Q: What is the target, and where does the binder sit?

A: It is a PaaI family thioesterase from Actinomycetes. The binder, a nanobody, covers a site formed by the target's N-terminal tail, a strand and nearby helices. All structures and outcomes here are computed rather than measured, and real binding may differ.

Q: Here is the target: MVNPPPAVGEPLLRDRLGIEVLSATPDGVTARMPVHGNRQPAGLLAGGASCMLAESTASLAAHLHAAELGGTALGVELNATHHRPVRDGFVTAVTRALRRGCRVATYEVTITDDTGALVCTARVTCLVTGVSS

Here is the starting nanobody: QVQLQESGGGLVQAGGSLRLSCAASGSNFIVNIMGWYRQAPGKEREFVAGITQSGRTKYADSVKGRFTISRDNDTVYLQMNSLKPEDTAVYYCAALVVNLRGSDWLNDYWGQGTQVTVSS

The two are predicted to dock like this:
Amino acid sequence: MVNPPPAVGEPLLRDRLGIEVLSATPDGVTARMPVHGNRQPAGLLAGGASCMLAESTASLAAHLHAAELGGTALGVELNATHHRPVRDGFVTAVTRALRRGCRVATYEVTITDDTGALVCTARVTCLVTGVSS
Amino acid sequence: QVQLQESGGGLVQAGGSLRLSCAASGSNFIVNIMGWYRQAPGKEREFVAGITQSGRTKYADSVKGRFTISRDNDTVYLQMNSLKPEDTAVYYCAALVVNLRGSDWLNDYWGQGTQVTVSS
Repeated sequence: MVNPPPAVGEPLLRDRLGIEVLSATPDGVTARMPVHGNRQPAGLLAGGASCMLAESTASLAAHLHAAELGGTALGVELNATHHRPVRDGFVTAVTRALRRGCRVATYEVTITDDTGALVCTARVTCLVTGVSS
Repeated sequence: QVQLQESGGGLVQAGGSLRLSCAASGSNFIVNIMGWYRQAPGKEREFVAGITQSGRTKYADSVKGRFTISRDNDTVYLQMNSLKPEDTAVYYCAALVVNLRGSDWLNDYWGQGTQVTVSS
């Protein structure tokens, strides 16, 4: 079983970003994030917030995958491309497994706005550890 | 929030059988892996059996061939056959849960335990 992170007595980054998980399996996660509270100085959704949404959803899927193998997962690489600005509303991330290995798991993330327009694509690579018996 | 409710424990003679069940209930959650752990007096809690949402199973070596885990949605069962005195323990249901609303996305949840006693 995957243990929850230690209680550190402060809000987690995903809480500060307002990320809500809508569905989650080892093969994929769907989550959404508000633009409000996540804006860069020009008033648009910060690209870094999109990166954190991508990392968080892929990491969740990878943890579920690793838990099936008796281990845990760590994110080791994120590559993201920002395609379109977003001013208001929410963005939705759909994370899908590209490979679920015993040492490495890779995920692709597609982030869209409320109209379904493409905002960001990412690939996240996670290390799977603790898998032995 | 999620609550796990075990049932089915009791006293049985060696060679006998028992069936444990555990249901997850609550709102705004997805149950991923469910399983059973046990703790005998003076010993550490140990893994017994687990089952994924898709139905893949894993067993501790000490129970392979005797115990069968199965699952129907958010309810998990442990069929325990050919019971031995060394199977005597408190059996705990555990679930890895994704919380759909809130900040603590991924947590392990545990039941309060059910006693299984195998007499010689």

How should I read the steps?

A: Each step makes substitutions in the template, the best nanobody so far. Numbering is sequential along each chain, and residues are the binder's unless marked as the target's.

Q: Step 1 is S103R+W105F, in CDR3. S103 hydrogen-bonds to target R14 and D15, and W105 rests against target R14, I19, V21, S56 and L60. Does the variant gain or lose predicted affinity?

A: It loses predicted affinity, and the template stays. No reliable pose emerges. Phenylalanine may underfill the tryptophan's space, but arginine could also disrupt the serine's bonds.

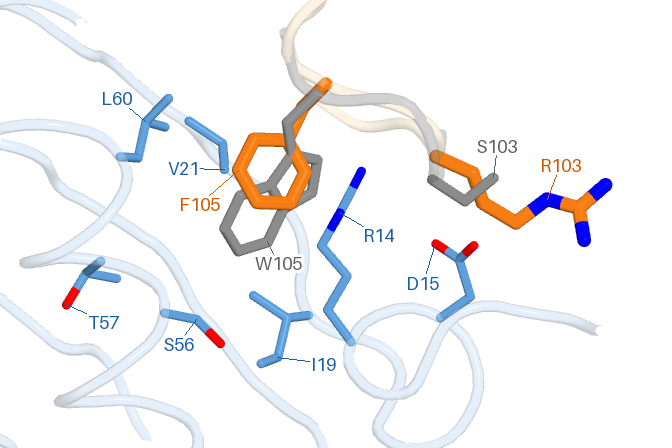
S103R+W105F near target R14, D15, V21 and L60, with old side chains gray, new ones orange and target residues blue. Each close-up shows one of several predicted models, with close polar atoms joined by dashes; the text counts only contacts that most of the models share.

Q: Step 2 is I30L+L96I. I30 in CDR1 touches target S23, and L96 in CDR3 touches target V2 and L64. True or false: predicted binding changes very little.

A: False; predicted binding deteriorates sharply, leaving the placement uncertain. Both substitutions preserve size and hydrophobicity, so branching may matter at one or both positions.

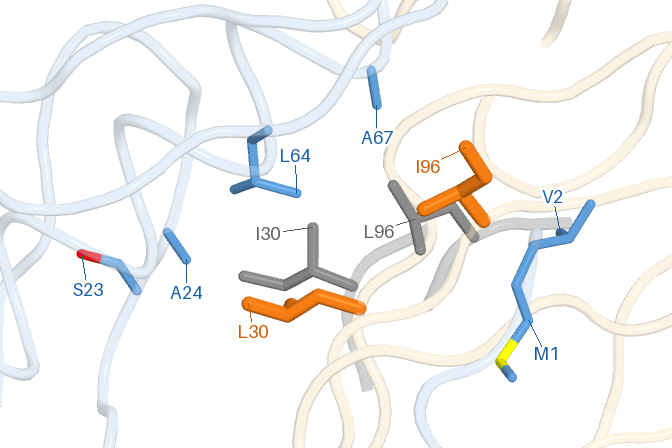
I30L+L96I beside target V2, S23 and L64.

Q: Step 3, I30F+N32E+L96I, changes those same positions plus N32, which lies against target L64. Is this a stronger or weaker predicted binder?

A: A much weaker one, as predicted without a dependable pose. A charge beside leucine could be costly, though L96I also appears in the previous loss.

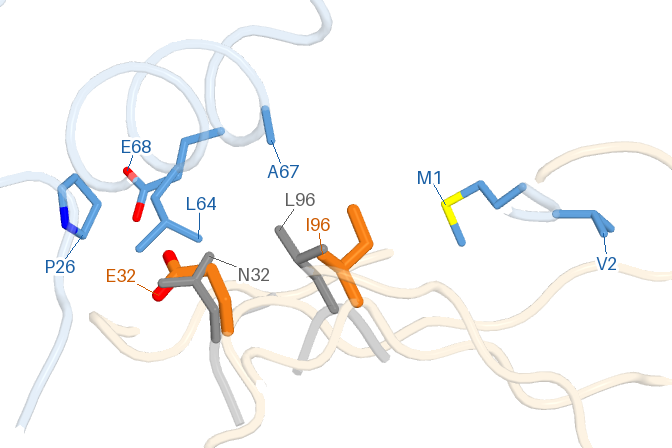
N32E and L96I near target V2, L64 and E68.

Q: Step 4 is N32V+I33R+L100R. N32 meets target L64, I33 meets target A67 and E68, and L100 meets target V21. Is the variant predicted to bind less well?

A: No, it is predicted to bind about as well, and the template stays. V32 still touches target L64, while R33 hydrogen-bonds to the backbone of target A67. R100 pairs backbone to backbone with target V21 and also bonds to the backbones of target V21 and L22. V98 loses contact with target L64, so lost packing may offset the new bonds.

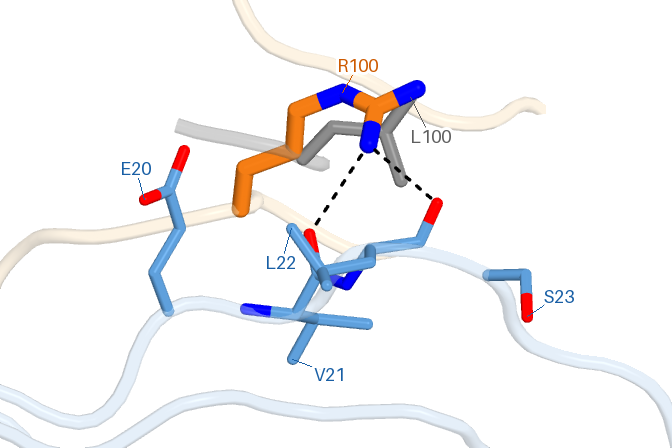
L100R alongside target E20, V21, L22 and S23.

Q: Step 5 is K58Q+S103W. K58 in CDR2 grazes target S133, and S103 bonds to target R14 and D15. What happens to predicted affinity?

A: It falls steeply, and the model cannot place the binder reliably. Tryptophan may be too bulky for this part of CDR3, although its effect is not isolated.

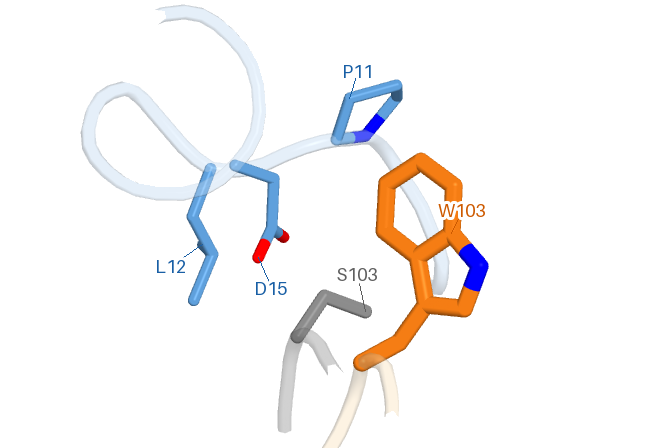
S103W near target P11, L12 and D15.

Q: Step 6 is K58T+W105F, altering that slight contact with target S133 and the tryptophan lying between target R14 and L60. Is predicted affinity gained or lost?

A: Much predicted affinity is lost, with no trustworthy pose. Both variants containing W105F fare poorly, suggesting that the larger ring matters, though neither tests it alone.

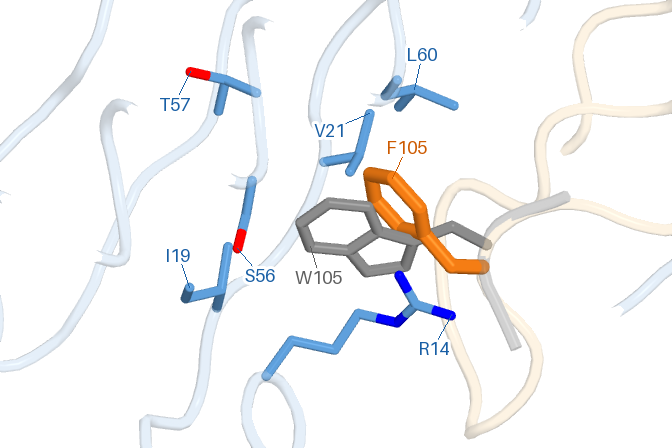
W105F, with the variant laid onto the template's pose, among target R14, I19, V21, S56 and L60.

Q: Step 7 is N32M+V98M. Both old residues touch target L64, and V98 also meets target A24 and L60. True or false: modelled binding hardly changes.

A: False; modelled binding deteriorates. The new contacts are uncertain, but two long methionines might crowd the surface around target L64.

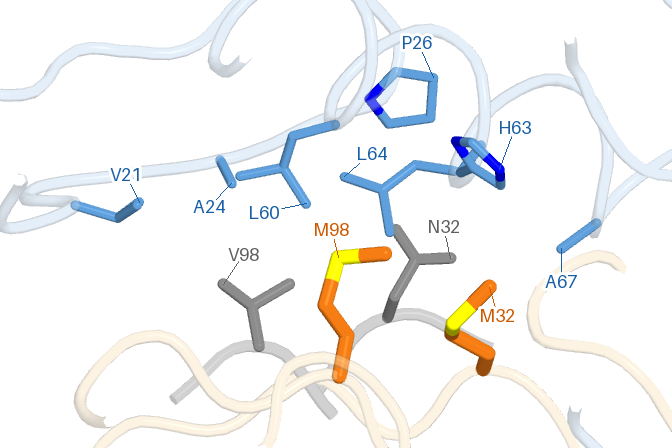
N32M+V98M around target A24, L60 and L64.

Q: Step 8 is N32M+D108M. N32 sits against target L64, and D108 against target M1. Does the prediction describe a stronger binder or a weaker one?

A: It describes a far weaker one, with no settled pose. The recurring N32M is a suspect, but D108M may contribute too.

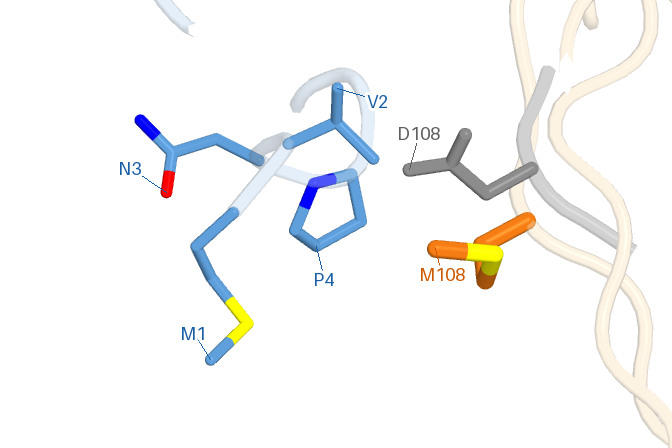
D108M beside target M1, V2, N3 and P4.

Q: Step 9 is I30V+N32S+L100E, at residues touching target S23, L64 and V21, respectively. Is it expected to bind less well?

A: Yes, it is expected to bind much less well, and its position is unresolved. Smaller CDR1 side chains may lose packing, and glutamate cannot donate hydrogen bonds from its side chain to the strand as arginine can.

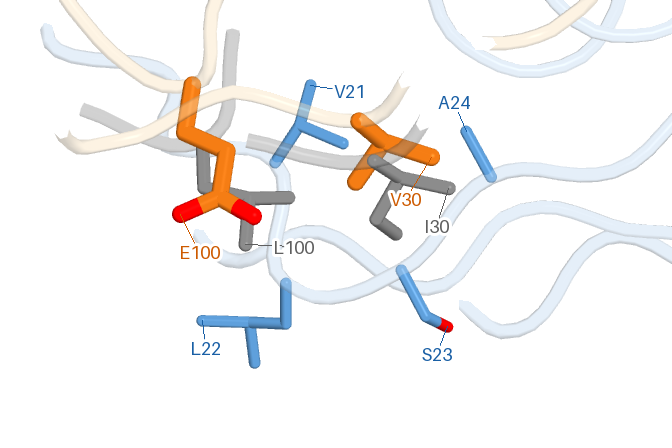
I30V and L100E along target V21, L22, S23 and A24.

Q: Step 10 is S103G+D104S. S103 bonds to target R14 and D15, while D104 has no steady partner. How does predicted affinity change?

A: Predicted affinity rises, and this becomes the template. G103 makes a backbone hydrogen bond to target D15, S104 brushes target L12 and R14, and N99 gains a backbone bond to target R14. Glycine may let the loop settle closer, and removing a negative charge near target D15 may also help.

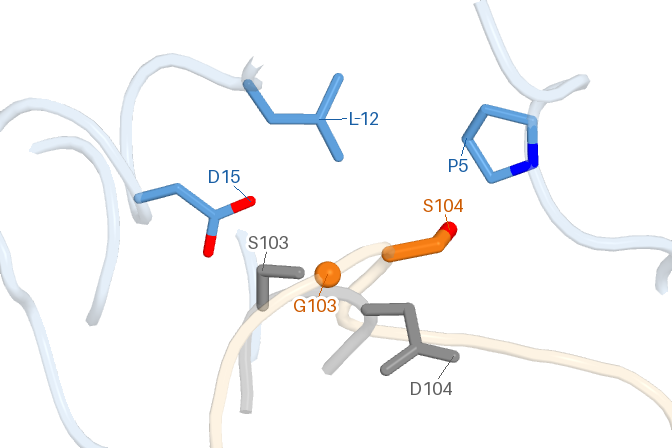
S103G+D104S near target P5, L12 and D15.

Q: Step 11 is L100F+G103S. L100 rests on target V21 and pairs with its backbone, and G103 bonds to target D15. Does the variant gain or lose predicted affinity?

A: It loses a great deal of predicted affinity, and no clear pose forms. The ring may fit poorly against the strand, or restoring serine may undo a loop shape that glycine allows.

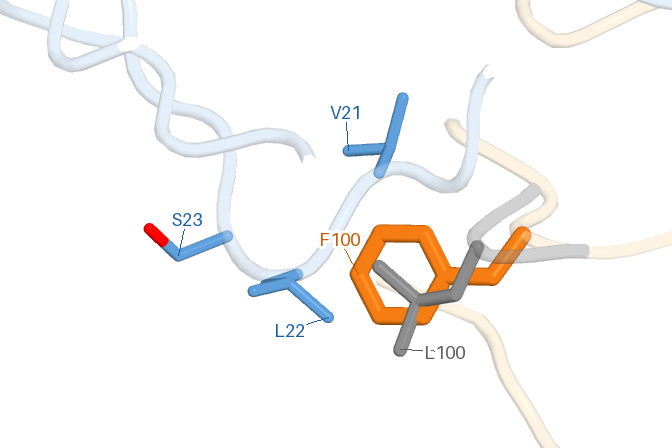
L100F beside target V21, L22 and S23.

Q: Step 12 is K58R+D108R. K58 now has no lasting contact, and D108 only skims target M1 and V2. True or false: predicted binding stays much the same.

A: False; predicted binding improves, and both substitutions enter the template. R58 just reaches target E68, and R108 target N3, which explains little. Elsewhere, R45 gains packing with target M1, Y109 with target N3, and G102 forms a backbone bond to target R14. The benefit may come indirectly from a small shift in the interface.

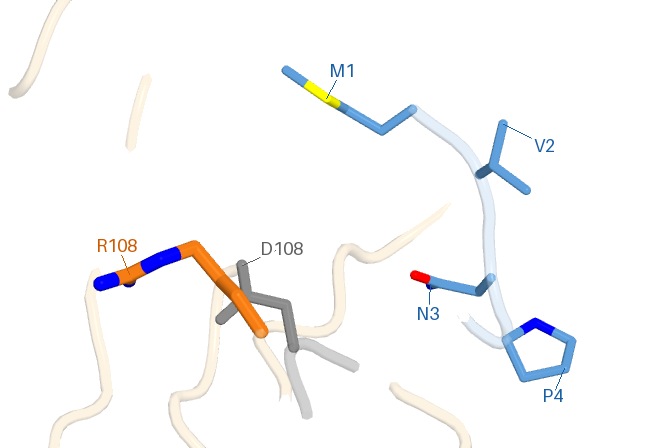
D108R beside target M1, V2, N3 and P4.

Q: Step 13 is N28G+T52S+R56V. N28 has no stable contact, T52 leans on target E68, and R56 forms a salt bridge with that glutamate. Is the modelled binder stronger or weaker?

A: It is modelled as stronger and becomes the template. G28 remains without a steady partner. S52 and V56 both lie against target E68, S52 adds a hydrogen bond to it, and R58 gains contact with target G70. Shorter side chains may let CDR2 approach closely enough to outweigh the lost salt bridge.

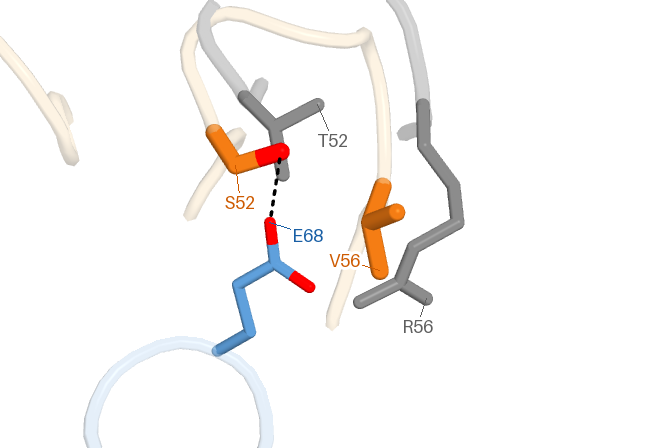
T52S and R56V around target E68.

Q: Step 14 is S54Y+Y109F. S54 lightly touches target E68, and Y109 lies on target N3 and P4. Is this predicted to bind less well?

A: Yes, it is predicted to bind less well, so the template stays. Y54 reaches target T25, and F109 keeps the tyrosine's partners. These contacts do not explain the loss.

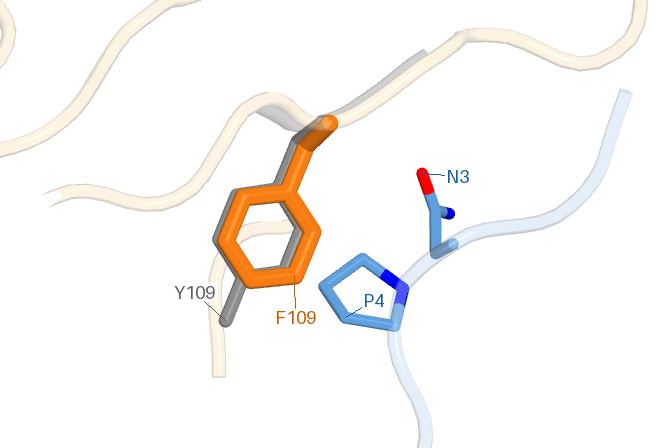
Y109F against target N3 and P4.

Q: Step 15 is N32L+R58W+R108E. N32 touches target L64, R58 rests on target L69 and G70, and R108 grazes target N3. Describe the change in predicted affinity.

A: Predicted affinity falls sharply, without a credible pose. Altered shape at position 32 or 58, or the charge reversal at 108, could be responsible.

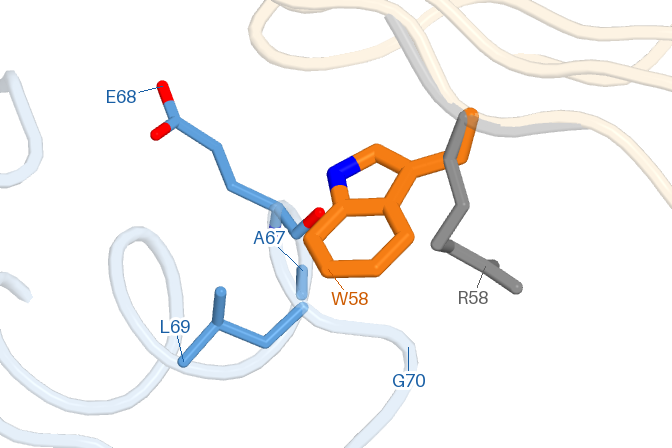
R58W, with the variant laid onto the template's pose, near target A67, E68, L69 and G70.

Q: Which design is best overall?

A: The template from step 13, carrying N28G+T52S+R56V+K58R+S103G+D104S+D108R. It is predicted to bind far better than the start, with a confidently modelled interface.

Its sequence is: QVQLQESGGGLVQAGGSLRLSCAASGSGFIVNIMGWYRQAPGKEREFVAGISQSGVTRYADSVKGRFTISRDNDTVYLQMNSLKPEDTAVYYCAALVVNLRGGSWLNRYWGQGTQVTVSS

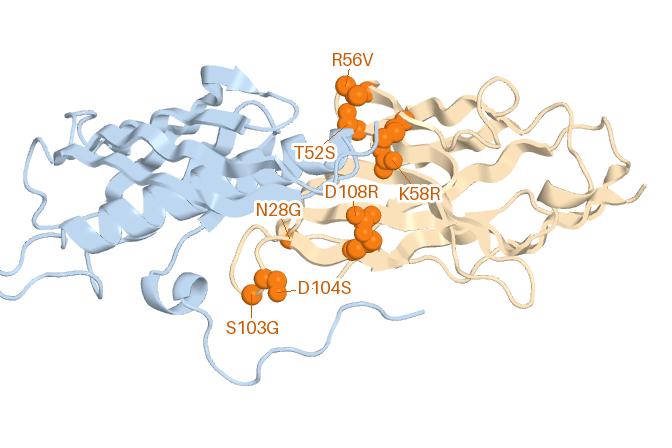
The final complex, with the target pale blue, the binder pale orange and side chains that differ from the start as orange spheres.

Q: What does this target want from a binder?

A: The predictions favor a hydrophobic CDR3 core: W105 against target R14, I19, V21, S56 and L60, compact V98 against target A24, L60 and L64, and L106 against target L60 and H63. L100 pairs with the backbone of target V21, and R101 forms a salt bridge with target E20. Small residues at 102 to 104 suit backbone bonding to target R14 and D15.

Around that core, they favor keeping I30, N32 and I33, placing short S52 and V56 beside target E68, and having arginines at 58 and 108. Aromatic Y92, Y109 and W110 meet the target's N-terminal tail.

They argue against a smaller ring at 105, bulk at 98 or 103, isoleucine at 96, longer side chains at 32, and glutamate or phenylalanine at 100. Each of these comes paired with other substitutions, so the individual warnings remain inferences.